# Shaping a minibinder against a staphylococcal DUF2922 protein

Our target was a DUF2922 domain-containing protein from Staphylococcus.

Target sequence: MSKTLELAFKTNLNKTAKLQFPQVNVAVSEADAKAAMDNIIKLNILQPTAGTPIKATSAKLIDVTSTTLFETK

Starting minibinder: SMSKRLLLMMVIYDPLGPGYPFSELEELADIFKSYYKAGDFEGLVNFVRNELPDASEKEIVRRAKKIRKLLKALD

Computed backbone of the complex, before any changes:
Amino acid sequence: MSKTLELAFKTNLNKTAKLQFPQVNVAVSEADAKAAMDNIIKLNILQPTAGTPIKATSAKLIDVTSTTLFETK
Amino acid sequence: SMSKRLLLMMVIYDPLGPGYPFSELEELADIFKSYYKAGDFEGLVNFVRNELPDASEKEIVRRAKKIRKLLKALD
């Protein structure tokens, strides 16, 4: 079972920048996510298209299950 | 700490791209950090080339430079 880690920031352009990391199989705590996101903001090392991250707004581990009802070739 | 490990994994994920599995980033982070500490940019380029077999040499070098730059920012 794998999850997607989604990190959301508010940017200097008043937009939302979301970073998604698929296939996460390690535990990610609230404290670790907050610290990493604060460092992304402080260091200004990632430059999303939506603008420069200035505030961490959310961190989510997204678990999606799908059931195929039909599929054609 | 896990927070520093998480940050490092996110930094190297950016140049590798969204198709790269997060589950493999911890080992890769250690490998890339080793090349960075040794000042071995050619080794870093060669490793990225092997990870991205469909990419052009120009793109491989560009991604390797991005990894080096981001690792420097964490140093």
């Amino acid at each position: 079972m794998s999850k997607t880690l989604e990190l959301a920031f508010k940017t200097n352009l008043n937009k939302t920048a979301k970073l998604q990391f698929p296939q996460v199989n390690v535990a990610v705590s609230e404290a670790d996510a907050k610290a990493a996101m604060d460092n992304i903001i402080k260091l200004n090392i990632l430059q999303p298209t939506a603008g420069t991250p200035i505030k961490a707004t959310s961190a989510k581990l997204i678990d999606v299950t799908s059931t195929t009802l039909f599929e054609t070739k | 700490s896990m927070s520093k490990r998480l940050l490092l994994m996110m930094v190297i994920y950016d140049p590798l791209g969204p198709g790269y599995p997060f589950s493999e980033l911890e080992e890769l982070a250690d490998i890339f950090k080793s090349y960075y500490k040794a000042g071995d940019f050619e080794g870093l380029v060669n490793f990225v080339r092997n990870e991205l077999p469909d990419a052009s040499e120009k793109e491989i070098v560009r991604r390797a430079k991005k990894i080096r730059k981001l690792l420097k920012a964490l140093d």

Every structure and outcome here came from computation, with nothing measured at the bench.

## The middle of the binder's first helix

The first variant was Leu7Lys, at a binder leucine that rested against Asn39 and Ile40 on a helix of the target. Predicted binding was greatly reduced, and the binder could no longer be placed reliably. Lysine probably brought a charge to a spot that needed nonpolar cover. The starting design remained our incumbent, the best so far.

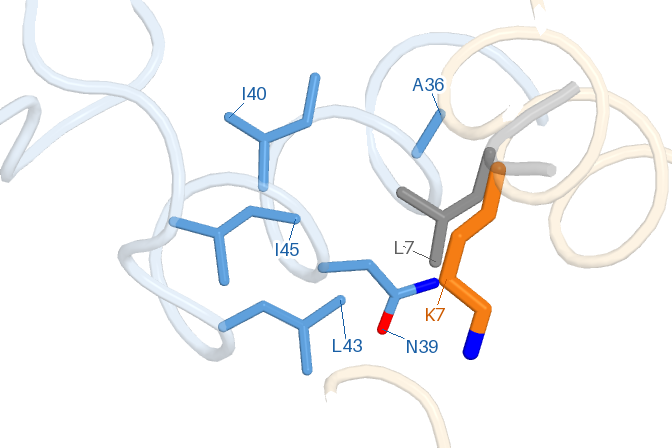
Leu7Lys, with the old side chain in gray, the new one in orange, and target residues including Asn39, Ile40 and Leu43 in blue. Each close-up shows one of several predicted models, with close polar atoms joined by dashes; a bond that most other predictions lack is treated as absent in the text.

One turn along the helix came Met10Tyr. This binder methionine reached in among the target's Leu7, Phe21, Ala36 and Ile40, where strands met helix. Predicted affinity was far lower, and no credible complex emerged. A rigid ring with a polar tip presumably could not follow methionine's flexible chain into that hydrophobic recess.

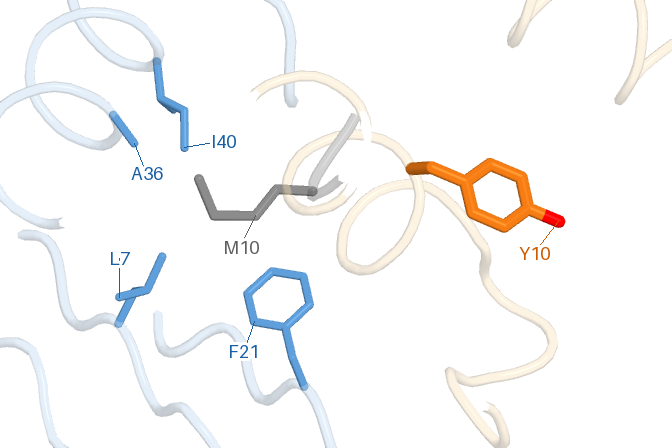
Met10Tyr, laid onto the earlier design's pose, with target Leu7, Phe21, Ala36 and Ile40.

Met10Val replaced the same methionine, in the same recess, with a short, branched side chain. Predicted binding was reduced, though less severely than with tyrosine. Valine kept the target's Phe21 and Ile40 and picked up Leu19 and Leu46, but lost its Leu7 and Ala36. That suggested the position needed reach as well as hydrophobicity.

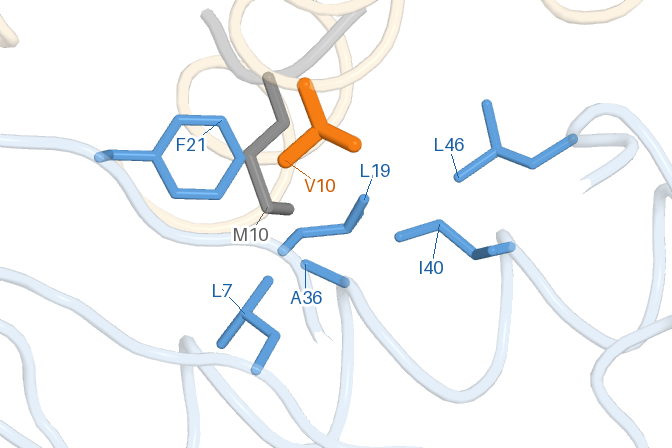
Met10Val among target Leu7, Leu19, Phe21, Ala36, Ile40 and Leu46.

## The starts of the first and second helices

Ser3Arg/Leu6Lys put two positive charges near the binder's N-terminus, where Ser3 touched the target's Asp32 and Leu6 touched both Asp32 and Ala36. Predicted affinity fell a long way, leaving no dependable bound structure to inspect. A nearby aspartate was evidently not enough to make this pair of charges welcome, although the variant alone could not tell us which substitution did the harm.

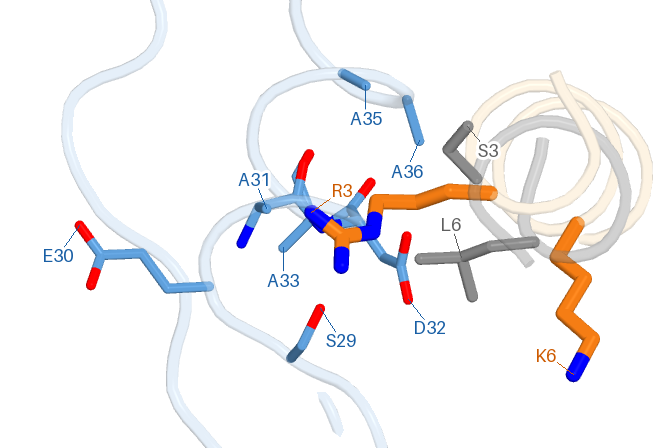
Ser3Arg/Leu6Lys, laid onto the earlier design's pose, near target Asp32, Ala33, Ala35 and Ala36.

Leu7Phe/Phe22Tyr involved both helices. Binder Leu7 lay against the target's Asn39 and Ile40. Binder Phe22, in the second helix, nestled against the target's Phe21, Val24 and Val26, with a hydrogen bond joining its backbone to that of target Pro22. Predicted binding was sharply reduced, and the binder's placement became uncertain. Either the added bulk at position 7 or the new hydroxyl at position 22 could have been responsible.

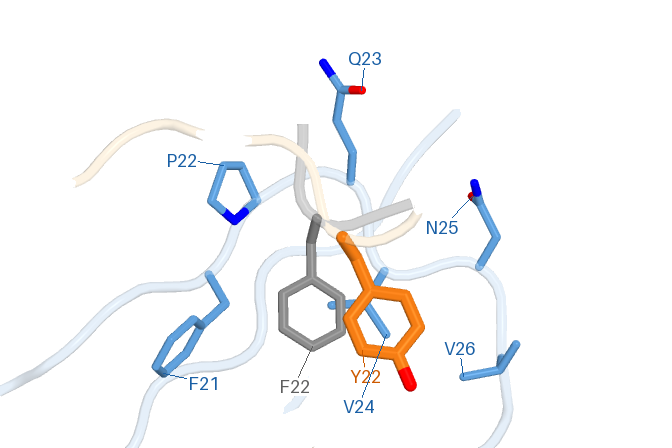
Phe22Tyr beside the target stretch from Phe21 to Val26.

Next came Pro21Ser/Leu25Tyr. Binder Pro21, in the loop leading into the second helix, touched the target's Gln23, while Leu25, within that helix, had no consistent partner on the target. Predicted affinity was much higher, and this variant became the incumbent.

Ser21 still touched Gln23, and Tyr25 now reached the target's Phe21. Elsewhere, binder Met2 gained target Val26, and binder Phe22 gained target Val28. The tyrosine may have extended the aromatic cluster around Phe21, and serine may have let the loop settle more freely than proline did. Because they arrived together, neither could take the credit alone.

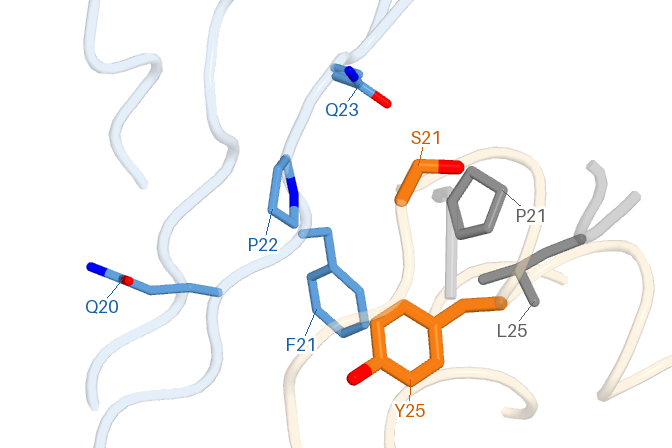
Pro21Ser/Leu25Tyr with target Gln20, Phe21, Pro22 and Gln23.

## The hydrophobic center and its surroundings

Met10Leu/Phe22Tyr altered two well-surrounded binder residues. In the new incumbent, Met10 met the target's Leu7, Phe9, Leu19, Ala36, Met37 and Ile40. Phe22 met the target's Phe21, Val24, Val26 and Val28 and kept its backbone bond to Pro22. The pair greatly reduced predicted binding and gave no trustworthy complex. Branched leucine might have fitted the recess poorly, but with Phe22Tyr also present, we could not judge it separately.

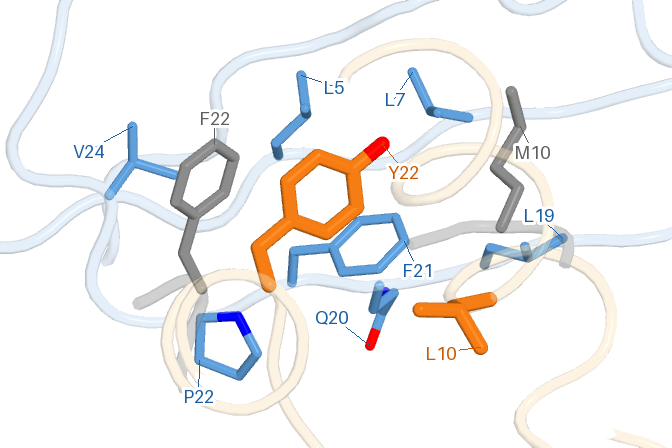
Met10Leu/Phe22Tyr, laid onto the earlier design's pose, with target residues including Leu7, Leu19, Phe21 and Val24.

Leu7Met exchanged the binder leucine over target Asn39 and Ile40 for an unbranched chain. Predicted binding was essentially unchanged, so the incumbent stayed. Met7 kept both partners and added target Ala36. Binder Ser3 gained a hydrogen bond to the backbone of Ala36 and binder Leu74 met target Ile45, while binder Leu6 lost target Asp32. A flexible, nonpolar residue seemed to fit here, but extra contacts did not automatically mean an advantage.

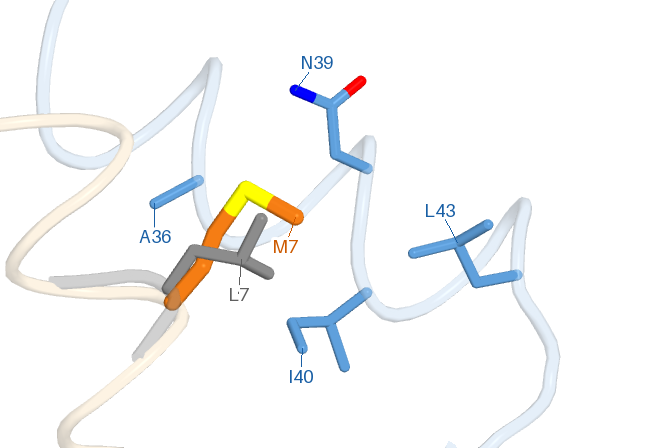
Leu7Met against target Ala36, Asn39, Ile40 and Leu43.

Leu44Met made the same exchange in the binder's third helix, at a leucine with no lasting target contact. Predicted affinity stayed about where it was, and the substitution was not kept. Methionine found no steady partner either, which probably explained the tolerance. Elsewhere, binder Ser3 bonded to the backbone of target Ala36, and binder Met10 lost target Met37.

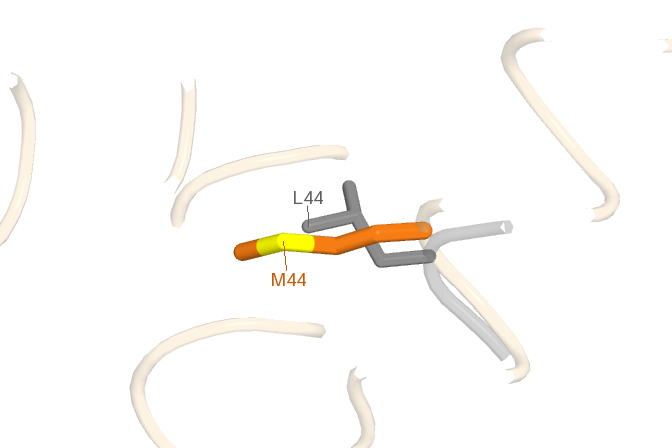
Leu44Met, with no target residue near enough to be drawn.

In Tyr25Gly/Ala73Leu, the binder residues replaced were the tyrosine against target Phe21 and a fourth-helix alanine against target Ile45. There was a large reduction in predicted binding, with no reliable arrangement of the two chains. Glycine removed the ring and tends to loosen helices, while leucine may have crowded Ile45. Either or both could have mattered.

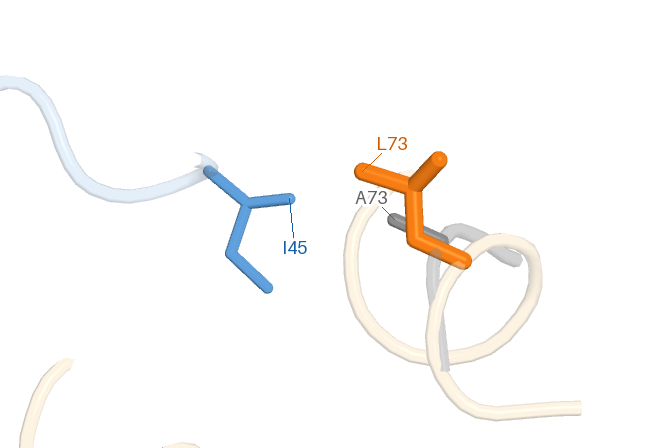
Ala73Leu, laid onto the earlier design's pose, beside target Ile45.

Phe22Tyr then appeared on its own, adding just a hydroxyl to the binder ring that sat among target Phe21, Val24, Val26 and Val28. Predicted affinity was far lower, and no convincing complex formed. The likely reason was a snug, nonpolar site with neither room nor a hydrogen-bond partner for that hydroxyl. This substitution could by itself have accounted for both earlier pairs that contained it, which left Leu7Phe and Met10Leu unresolved.

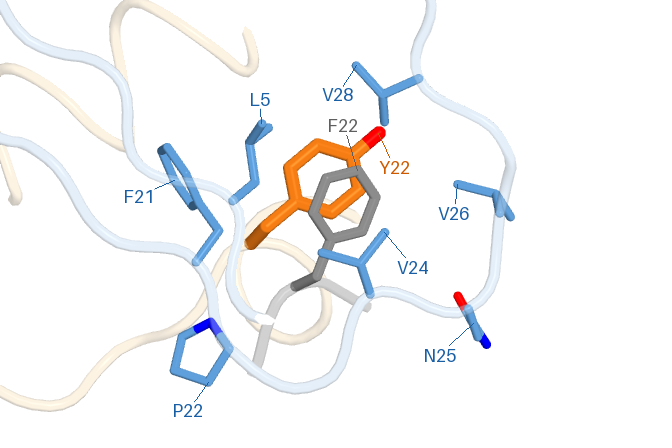
Phe22Tyr, laid onto the earlier design's pose, with target residues including Leu5, Phe21, Val24, Val26 and Val28.

Leu6Lys was likewise tried alone, at the binder leucine touching target Asp32 and Ala36. It reduced predicted binding heavily and left the binder without a well-defined position. You might have pictured a salt bridge to Asp32, but leucine's nonpolar contact with Ala36 apparently counted for more. The earlier Ser3Arg/Leu6Lys result therefore did not need the arginine to explain it.

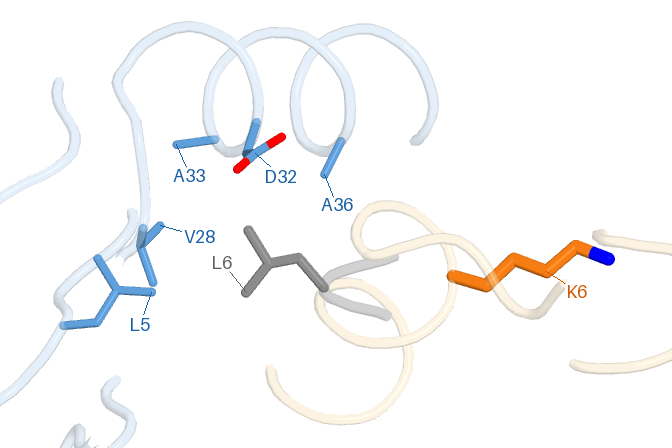
Leu6Lys, laid onto the earlier design's pose, with target Leu5, Val28, Asp32, Ala33 and Ala36.

## The flanks of the interface

Tyr25Trp/Leu70Thr enlarged the binder ring against target Phe21 and shortened a fourth-helix leucine that touched target Ile45. Predicted binding was about the same, and the incumbent held. Trp25 kept the contact with Phe21, whereas Thr70 only grazed Ile45. The simplest reading was that position 25 accepted another aromatic and Leu70 contributed modestly, although a gain and a loss could also have cancelled.

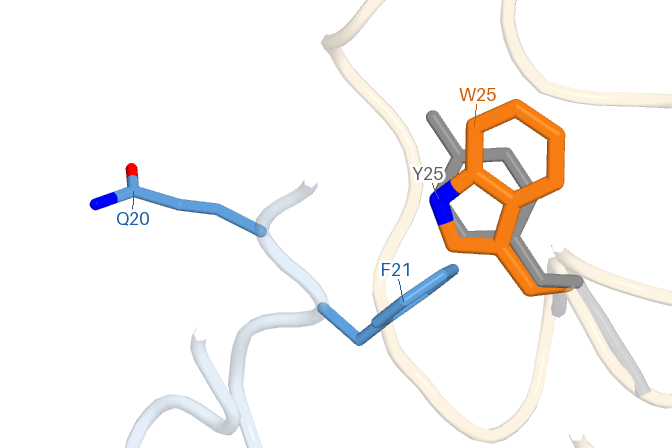
Tyr25Trp next to target Gln20 and Phe21.

Leu7Tyr/Tyr25Met added a ring where binder Leu7 covered target Asn39 and Ile40, and removed one where binder Tyr25 met target Phe21. Predicted affinity dropped steeply, and the complex was too uncertain for us to read its contacts. Tyrosine may have been too bulky or polar for position 7, or methionine a poor substitute for the ring at 25.

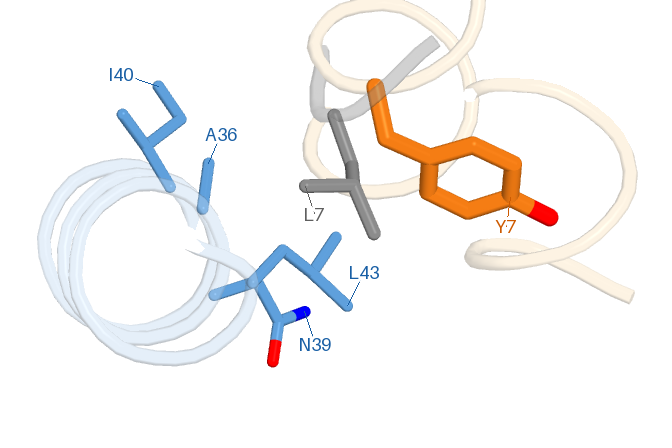
Leu7Tyr with target Ala36, Asn39, Ile40 and Leu43.

Ser21Thr added a methyl group to the binder loop residue beside target Gln23. This left predicted binding effectively unchanged, and serine was retained. Threonine touched the same glutamine, and the hydrogen bond from binder Ser3 to the backbone of target Ala36 appeared again. The loop seemed to accommodate either small polar side chain.

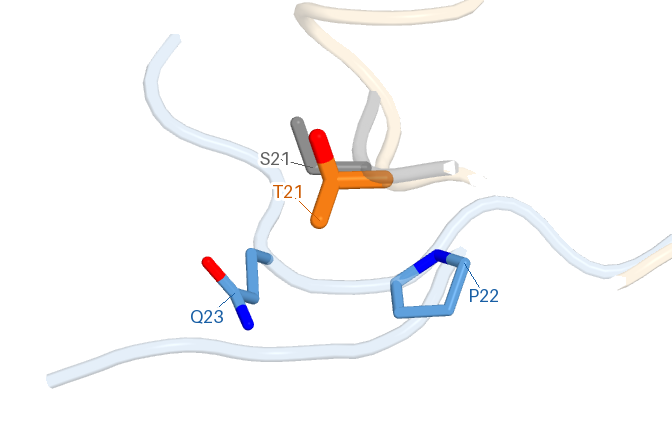
Ser21Thr beside target Pro22 and Gln23.

## Along the length of the first helix

Pro15Val replaced a proline at the far end of the binder's first helix, one that made no regular contact with the target. Predicted binding improved, and the variant took over as incumbent.

Valine made no regular contact either, and the differences lay elsewhere. Binder Ser3 bonded to the backbone of target Ala36, binder Leu7 reached target Leu43, and binder Val11 met target Ile45. Meanwhile, binder Met10 and Ala73 lost target Met37 and Ile45, respectively, and binder Tyr13 lost its hydrogen bond to the backbone of target Gln20. These trades did not clearly explain the gain, though removing proline's backbone constraint may have let the helix seat differently.

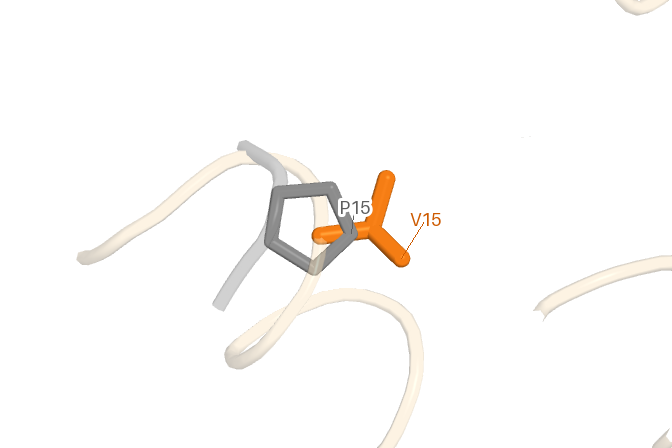
Pro15Val, with no target residue within drawing distance.

Leu7Met was then made in this background, where binder Leu7 touched target Asn39, Ile40 and Leu43. Predicted affinity was higher, and the substitution was carried into the incumbent. Met7 kept Asn39 and Ile40 and traded Leu43 for Ala36. Binder Met10 regained target Met37, binder Asp14 met target Gln47, and binder Lys69 met target Ile45, while binder Leu6 lost target Asp32.

Remember that this very substitution had been neutral before. The two backgrounds differed only by Pro15Val, so that change may have positioned the helix to make use of methionine's flexibility.

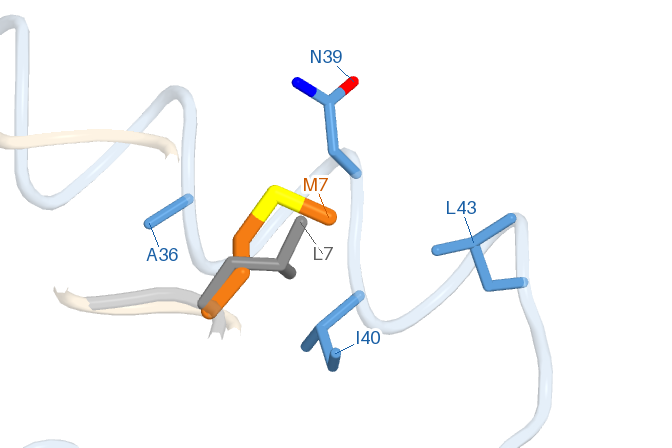
Leu7Met among target Ala36, Asn39, Ile40 and Leu43.

Ser3Lys replaced the binder serine that was hydrogen-bonded to the backbone of target Ala36. Predicted binding was reduced, and the incumbent stood. Lysine lay against target Ala35 and Ala36 without that bond. Binder Leu6 gained target Ala33, but binder Lys66 lost a hydrogen bond to target Gln47. A short side chain probably suited this close approach between helices, and a long one may have nudged the whole binder.

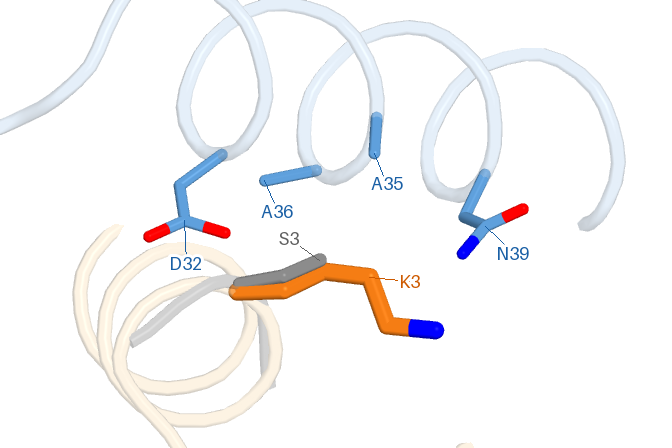
Ser3Lys with target Asp32, Ala35, Ala36 and Asn39.

## The interface as a whole

The best design overall carried Leu7Met/Pro15Val/Pro21Ser/Leu25Tyr. Its predicted affinity was far higher than that of the starting design, and its interface was modelled with confidence.

Its sequence: SMSKRLMLMMVIYDVLGPGYSFSEYEELADIFKSYYKAGDFEGLVNFVRNELPDASEKEIVRRAKKIRKLLKALD

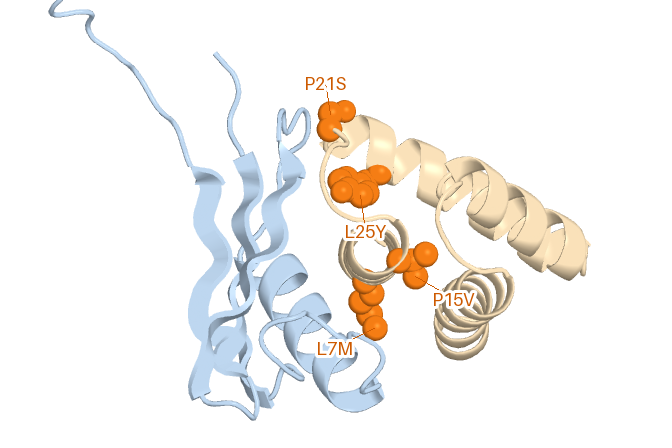
The whole final complex, with the target in pale blue, the binder in pale orange, and side chains that differ from the start as orange spheres.

So what did this target want from a binder? The predictions favored two hydrophobic anchors. One was a long, flexible methionine at binder position 10, reaching between the target's strands and helix. The other was phenylalanine at position 22, set against target Phe21, Val24, Val26 and Val28, with its backbone bonded to target Pro22.

Against the target helix bearing Ala36 and Ile40, they favored a small hydrogen-bonding serine at binder position 3, leucine at 6, and a nonpolar chain at 7, preferably methionine once valine had replaced Pro15. Near target Gln23 and Phe21, they favored a small polar residue at binder position 21 together with an aromatic at 25. On the other flank, binder Val11, Asp14 and the fourth helix covered the target loop from Ile45 to Gln47, although no single substitution tested their importance.

The things to avoid, by these predictions, were lysine at binder positions 3, 6 or 7, despite the target's nearby Asp32, valine or tyrosine in place of Met10, and even one added hydroxyl on Phe22.